The target is a serine-threonine protein phosphatase from Vibrio ishigakensis, and the binder is a 68-residue minibinder.

Target sequence: MKRLLLMMPLLMSCVATGSSQLEDIAELRWEKRVFVIHSGEPKDVIALLKQNSYEIDDRHITWFVISDGQLQSNHVGEISSSFTRTALNDYFDSDYGVVLIGKDGGIKHRQNELELNTLFNKIDAMPMRRSEMRSREI

Starting binder sequence: DIFAEVIAALRQSGNPTLRRLGRRLLAVANEDTPEARRARRELMDQIPREMREQGMDPSALFRDERPQ

Predicted structure:
Amino acid sequence: MKRLLLMMPLLMSCVATGSSQLEDIAELRWEKRVFVIHSGEPKDVIALLKQNSYEIDDRHITWFVISDGQLQSNHVGEISSSFTRTALNDYFDSDYGVVLIGKDGGIKHRQNELELNTLFNKIDAMPMRRSEMRSREI
Amino acid sequence: DIFAEVIAALRQSGNPTLRRLGRRLLAVANEDTPEARRARRELMDQIPREMREQGMDPSALFRDERPQ
Repeated sequence: MKRLLLMMPLLMSCVATGSSQLEDIAELRWEKRVFVIHSGEPKDVIALLKQNSYEIDDRHITWFVISDGQLQSNHVGEISSSFTRTALNDYFDSDYGVVLIGKDGGIKHRQNELELNTLFNKIDAMPMRRSEMRSREI
Repeated sequence: DIFAEVIAALRQSGNPTLRRLGRRLLAVANEDTPEARRARRELMDQIPREMREQGMDPSALFRDERPQ
């Protein structure tokens, strides 16, 4: 009885470390740039994103495609069930669109429909991105 | 790697508080755990606050802004 009670605090500590689910885009701050996409045509959007996965990974981009309350992403890891509603509430007002979020967490650009080359050009002009490219080319 | 550039700049600083923050960021820079990611995020938020308190402009290191 006493030995089982002492083990309960340790299990509570382990449970605390188990909450590694991504709950909010803000948790990616300083790690990733983010595309948040609300689309009625998710298959075409996701196909385009996957076709450009090298360029997306090279720019440290995590993307989220939301359609009819369903979420798809290139995020590695678990995503909280509340993430989609939070992202919709934070970045959209029931309209479709595309939002580019910088590593500092700020909204940098918006589009009505996904135009990848425009987003890559915006990112490549950012001072932090230009510094990343210089460091890697050595 | 943005952390490597910030670490390098802080380690070269003449300010001992900023150098210490650079060492702390280095210690967690390469771990892929929730705790390390949180620690890096907290340090990356703390560093520009400390720079401003010291009368320095952090925008040279922390610019992921739209071009003009």

The site on the target combines helix, strand and loop residues. It includes W30 with its charged neighbours R29, E31 and R33, a patch around K103, D104 and K108, and a stretch from K122 to S135 that contains the nonpolar M126, P127 and M128. All structures here are modelled, and every verdict on binding is a prediction from those models, not a measurement. Each mutant is made from, and compared with, the best design so far, called the incumbent.

## Mutant 1: R37->A

R37->A, in the binder's third helix, is predicted to be harmful. Neither the starting design nor the mutant can be placed reliably on the target, so contacts cannot explain the result.

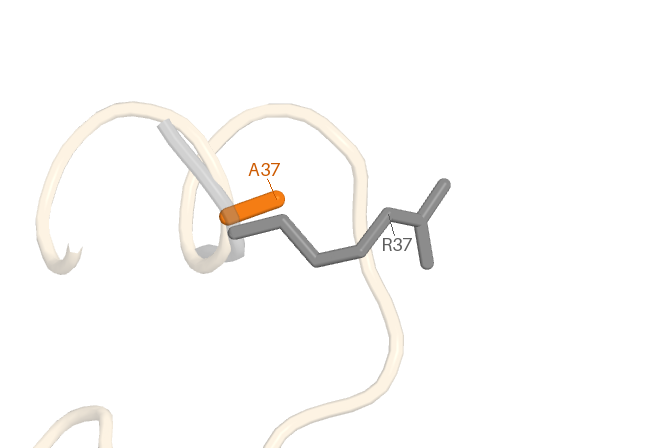
R37->A with the old binder laid onto the new pose, the old side chain gray and the new one orange; target residues, blue in close-ups, are too distant to appear here. Throughout, dashed lines are the polar contacts of just the one model drawn; the text counts only contacts that most of the models share.

## Mutant 2: E5->L

With E5->L in the first helix, predicted affinity increases. The binder now takes a definite position, with the leucine against target S131 and S135. An uncharged side chain probably lies against this helix more easily than glutamate, which is costly to remove from water. The mutation is kept.

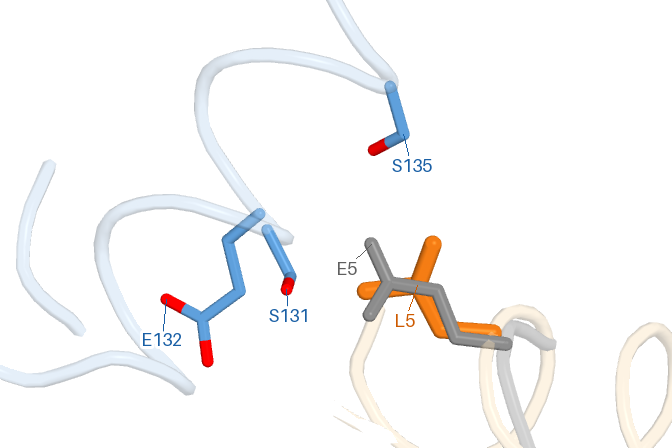
E5->L beside target S131, E132 and S135.

## Mutant 3: F62->L

The F62->L mutant, altered in the binder's tail loop, is predicted to bind worse. Phenylalanine rests on target P127 and M128, and its backbone hydrogen-bonds to S131. Leucine only grazes target W30 and M128, and the binder shifts. Binder R63 gains a backbone hydrogen bond with target M128, but this apparently cannot replace the broad aromatic surface. F62 stays.

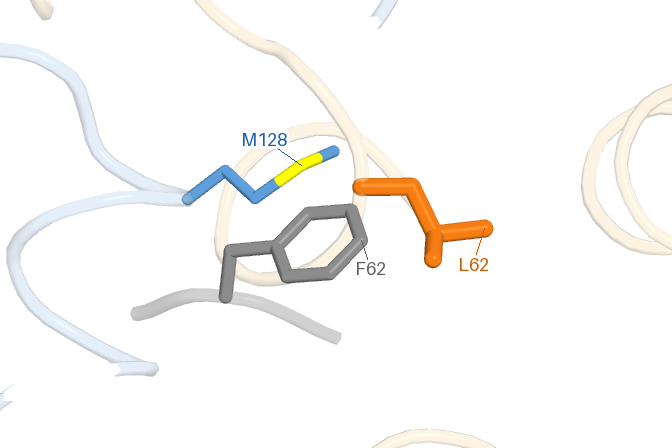
F62->L near target M128, with the old binder laid onto the new pose.

## Mutant 4: R37->A

On the incumbent carrying L5, R37->A makes the design far less likely to bind, by the model. The arginine only brushes target E31, yet without it the binder has no reliable placement. Lost charge attraction may contribute, but so faint a contact does not explain so large an effect. R37 stays.

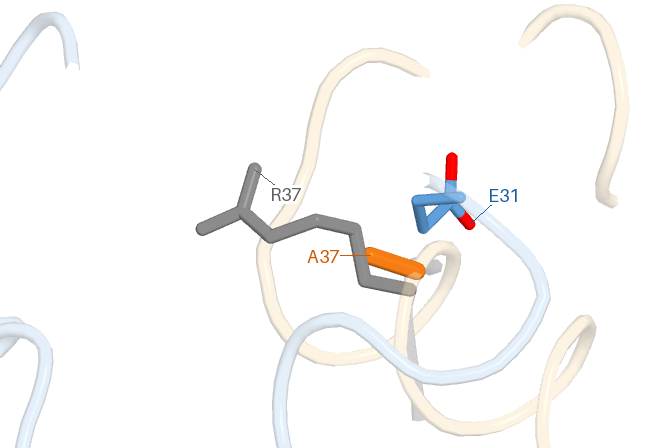
R37->A near target E31, with the mutant laid onto the incumbent's pose.

## Mutant 5: A60->P

A60->P, in the tail loop, is predicted to be helpful. Neither residue holds a lasting contact with the target, but the binder shifts. Its F62 gives up target M128 and the hydrogen bond to S131, and meets target W30. Binder D64 gains contact with target M126 and a backbone hydrogen bond to K108. Proline restricts the backbone, so it may act by shaping the loop. P60 is carried forward.

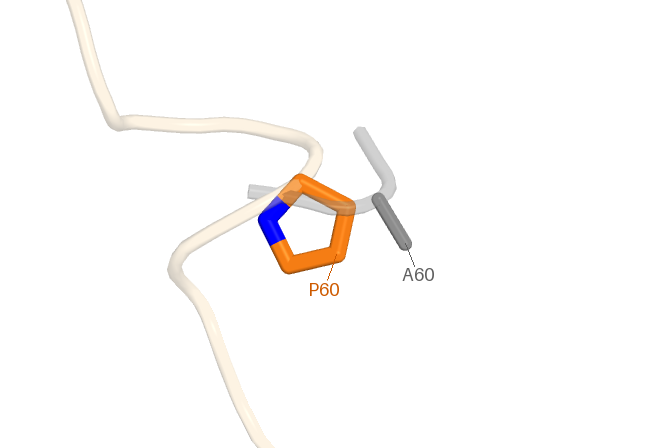
A60->P, with no target residue close enough to draw.

## Mutant 6: R37->D

Predicted affinity decreases sharply with R37->D in the third helix. Arginine's marginal contact with target E31 gives way to a complex the model cannot settle. Aspartate may repel E31, although alanine's earlier effect suggests that losing arginine is enough at this stage. The mutation is dropped.

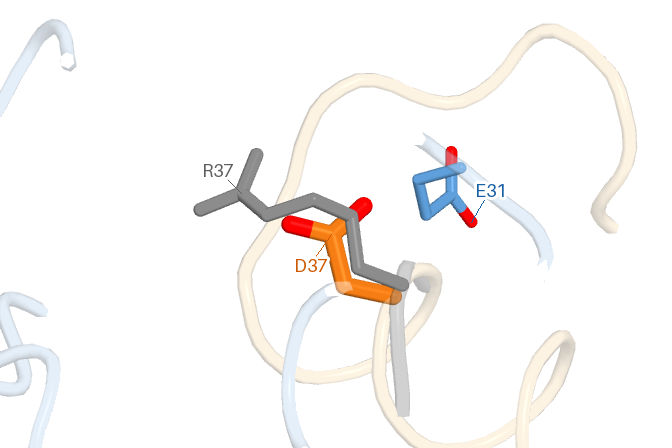
R37->D near target E31, with the mutant laid onto the incumbent's pose.

## Mutant 7: E65->S

With E65->S in the tail, the binder is predicted to bind more weakly. Glutamate lightly touches target K108, M126 and P127, while serine sits against K108. Binder D64 loses its backbone hydrogen bond to K108 but gains a salt bridge with target R33 and contact with G102. Binder R63 also gains a backbone bond with target M128. These gains leave the outcome unexplained, though a negative charge near K108 may matter. E65 stays.

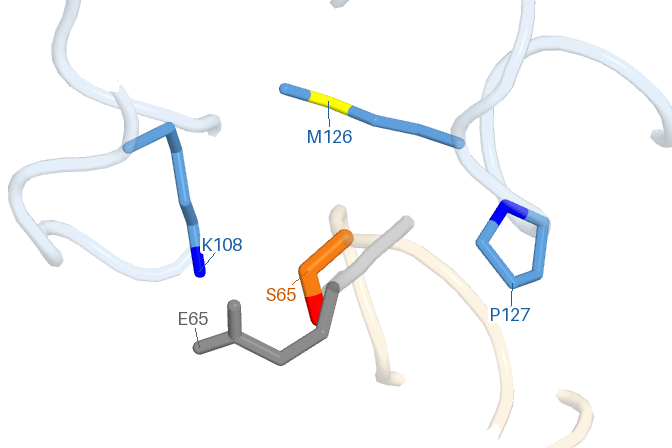
E65->S with target K108, M126 and P127.

## Mutant 8: D64->W

The tail mutation D64->W is predicted to be very harmful. Aspartate, although close to the like-charged target D104, contacts M126 and M128 and hydrogen-bonds through its backbone to K108. Tryptophan instead lies on target P127 and M128, with a backbone bond to the latter.

The binder moves and gains some contacts, including a salt bridge from its E65 to target R33. However, its L5 leaves target S131 and its D45 loses a hydrogen bond to target W30. The bulky ring seems to fit only at a cost to the wider interface, and D64 stays.

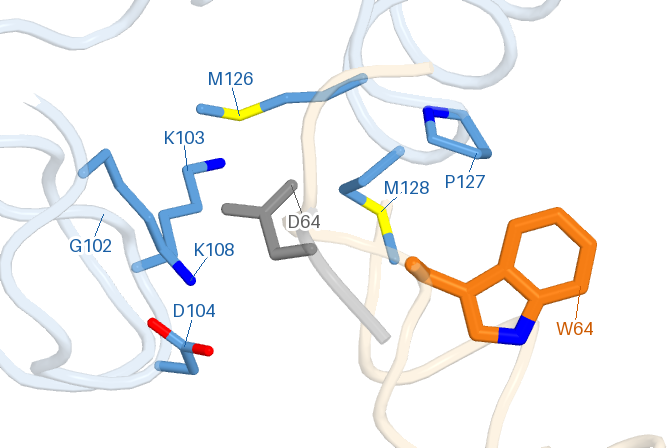
D64->W among target residues including D104, K108, M126, P127 and M128.

## Mutant 9: R63->N

R63->N gives a design predicted to bind better. In the tail, arginine only skims target P127 and M128, whereas asparagine settles on P127 and forms a backbone-to-backbone hydrogen bond with M128. The backbone of binder P60 also gains a bond to target S131. The shorter side chain plausibly helps the main chain lie against the target. N63 joins L5 and P60 in the incumbent.

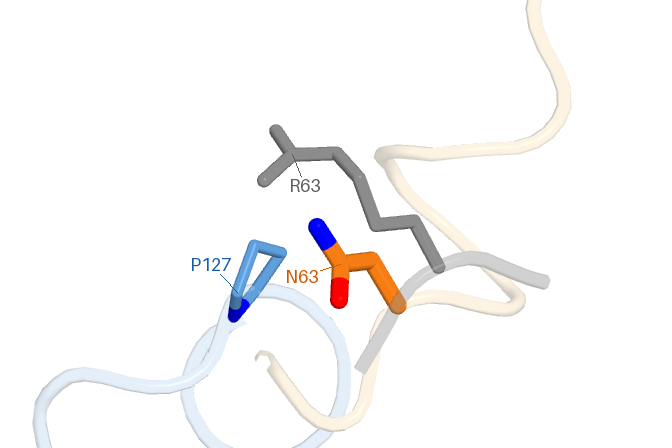
R63->N beside target P127.

## Mutant 10: P48->K

With P48->K in the third helix, predicted affinity decreases greatly. The proline has no persistent target contact, yet the lysine mutant cannot be placed with confidence. Contacts do not explain this; proline may be supporting the binder's shape. P48 stays.

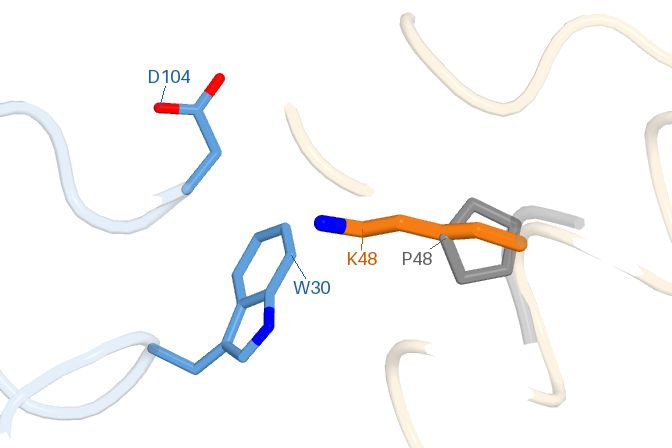
P48->K with target W30 and D104, the mutant laid onto the incumbent's pose.

## Mutant 11: R37->A

With N63 in place, R37->A is predicted to bind worse. Arginine and alanine both make only glancing contact with target E31, so the cost may lie in longer-range charge attraction. The incumbent is unchanged.

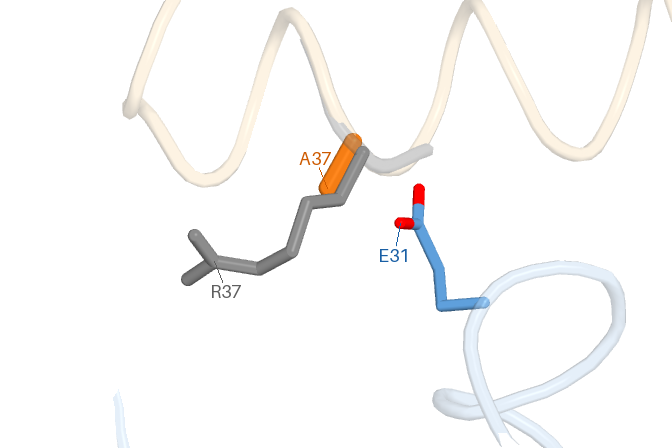
R37->A beside target E31.

## Mutant 12: R66->P

The R66->P mutant, changed near the end of the tail, is predicted to bind far more tightly. Arginine has no stable partner, while proline nestles against target K108, K122 and M126. Its ring probably suits the methionine and the lysines' hydrocarbon stems. The change may also stiffen the tail and ease repulsion from those lysines. P66 is kept.

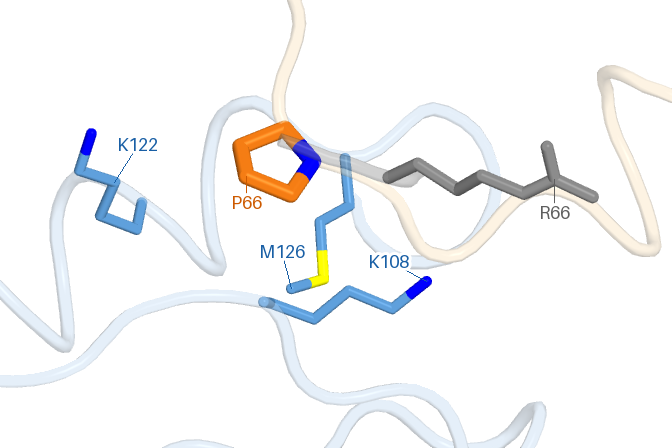
R66->P with target K108, K122 and M126, the old binder laid onto the new pose.

## Mutant 13: N15->D

N15->D, in the loop after the first helix, is predicted to be harmless but brings no clear gain. Neither residue engages the target steadily, which fits the lack of change. N15 stays.

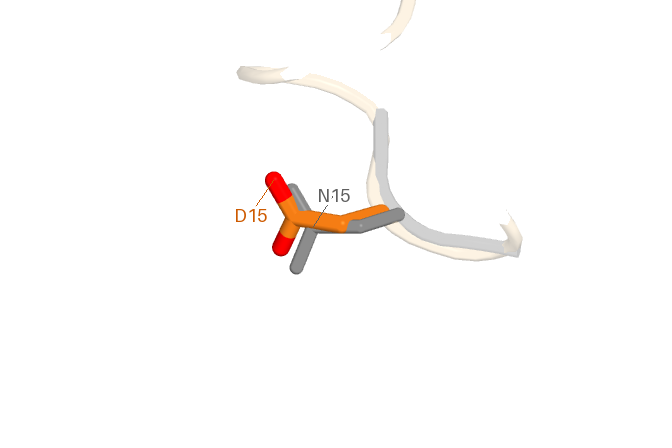
N15->D, with no target residue near enough to show.

## Mutant 14: P48->K

On the incumbent carrying P66, P48->K is far less likely to bind, by the model. Again the proline has no steady contact to lose, and again the mutant lacks a reliable placement. The improved tail does not compensate, which is consistent with a structural role for P48. The mutation is dropped.

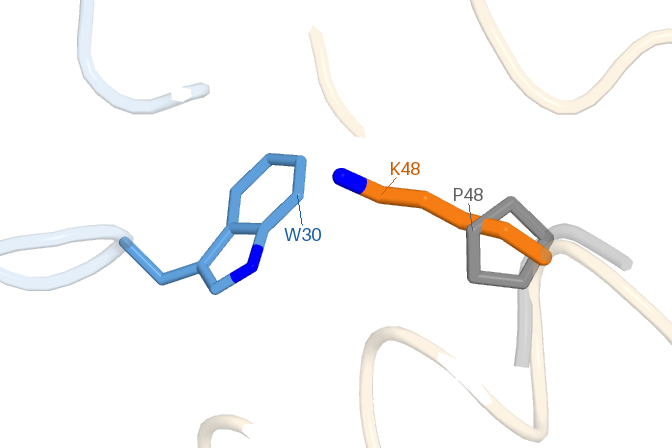
P48->K near target W30, with the mutant laid onto the incumbent's pose.

## Mutant 15: D64->N

Predicted affinity decreases with D64->N in the tail. In this incumbent, aspartate forms a salt bridge with target R33, hydrogen-bonds to the K103 backbone and lies against K103, M126 and M128. Asparagine contacts target D104 and M128 but makes neither polar link. Since the two side chains are similar in size, the lost charge is the likely cause, and it may also have counted against tryptophan. D64 stays.

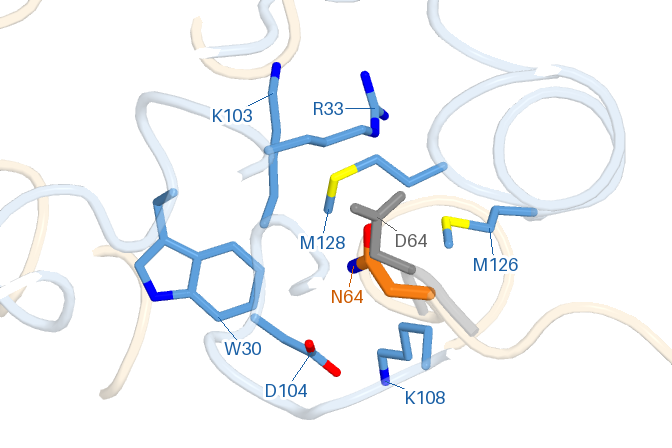
D64->N among target residues including R33, K103, D104, M126 and M128.

## Mutant 16: R37->A

With P66 present, R37->A leaves predicted affinity about the same. The faint contact with target E31 disappears at no clear cost. Perhaps the better-anchored tail makes a weak attraction here dispensable. The incumbent is retained.

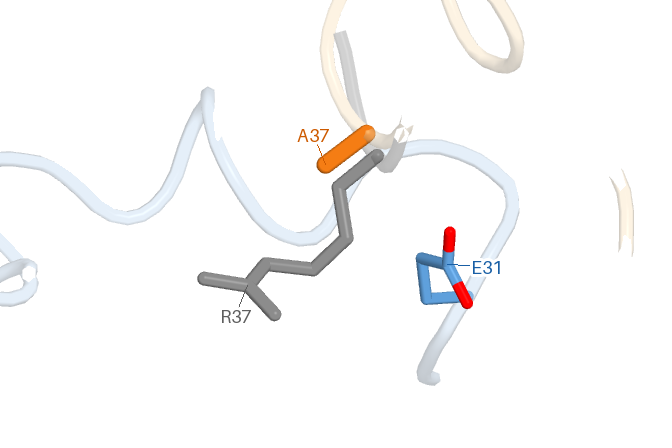
R37->A with target E31.

## The best design

The best design carries E5->L + A60->P + R63->N + R66->P. It is predicted to bind far better than the start, and its interface is modelled with confidence.

Final binder sequence: DIFALVIAALRQSGNPTLRRLGRRLLAVANEDTPEARRARRELMDQIPREMREQGMDPSPLFNDEPPQ

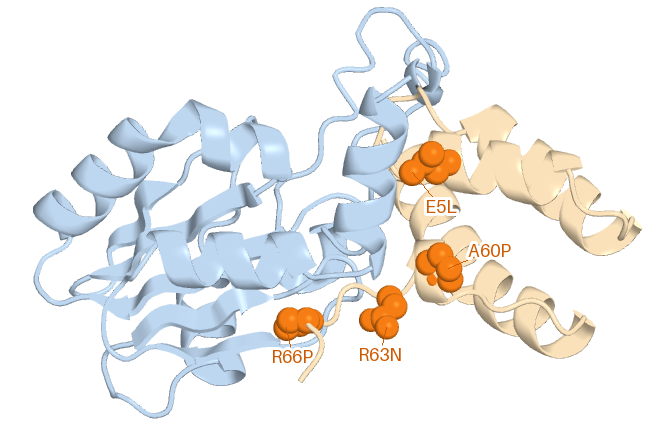
The whole final complex, with the target pale blue, the binder pale orange and side chains that differ from the start as orange spheres.

## What this target wants from a binder

The predictions favor a tail that lies closely along the target. Binder position 62 prefers an aromatic ring, which ends up against target W30. A compact asparagine at 63 suits backbone pairing with target M128. Acidic residues at 64 and 65 meet target R33 and K108. Proline is favored at 60, probably for loop shape, and at 66, against target K108, K122 and M126.

On the binder's helices, the predictions favor leucine over glutamate at 5, facing target S131, E132 and S135. In the final model, binder F3 and M44 also contact target W30, and binder I2 meets target M128. Binder R40 and D45 form salt bridges with target E31 and R29, respectively. No mutant tests these last five binder positions.

The predictions disfavor replacing D64 with a bulky or neutral residue, F62 with leucine, E65 with serine, or P48 with lysine. Arginine remains the safer choice at 37, where aspartate is predicted to be very harmful and alanine harmless only once P66 is present.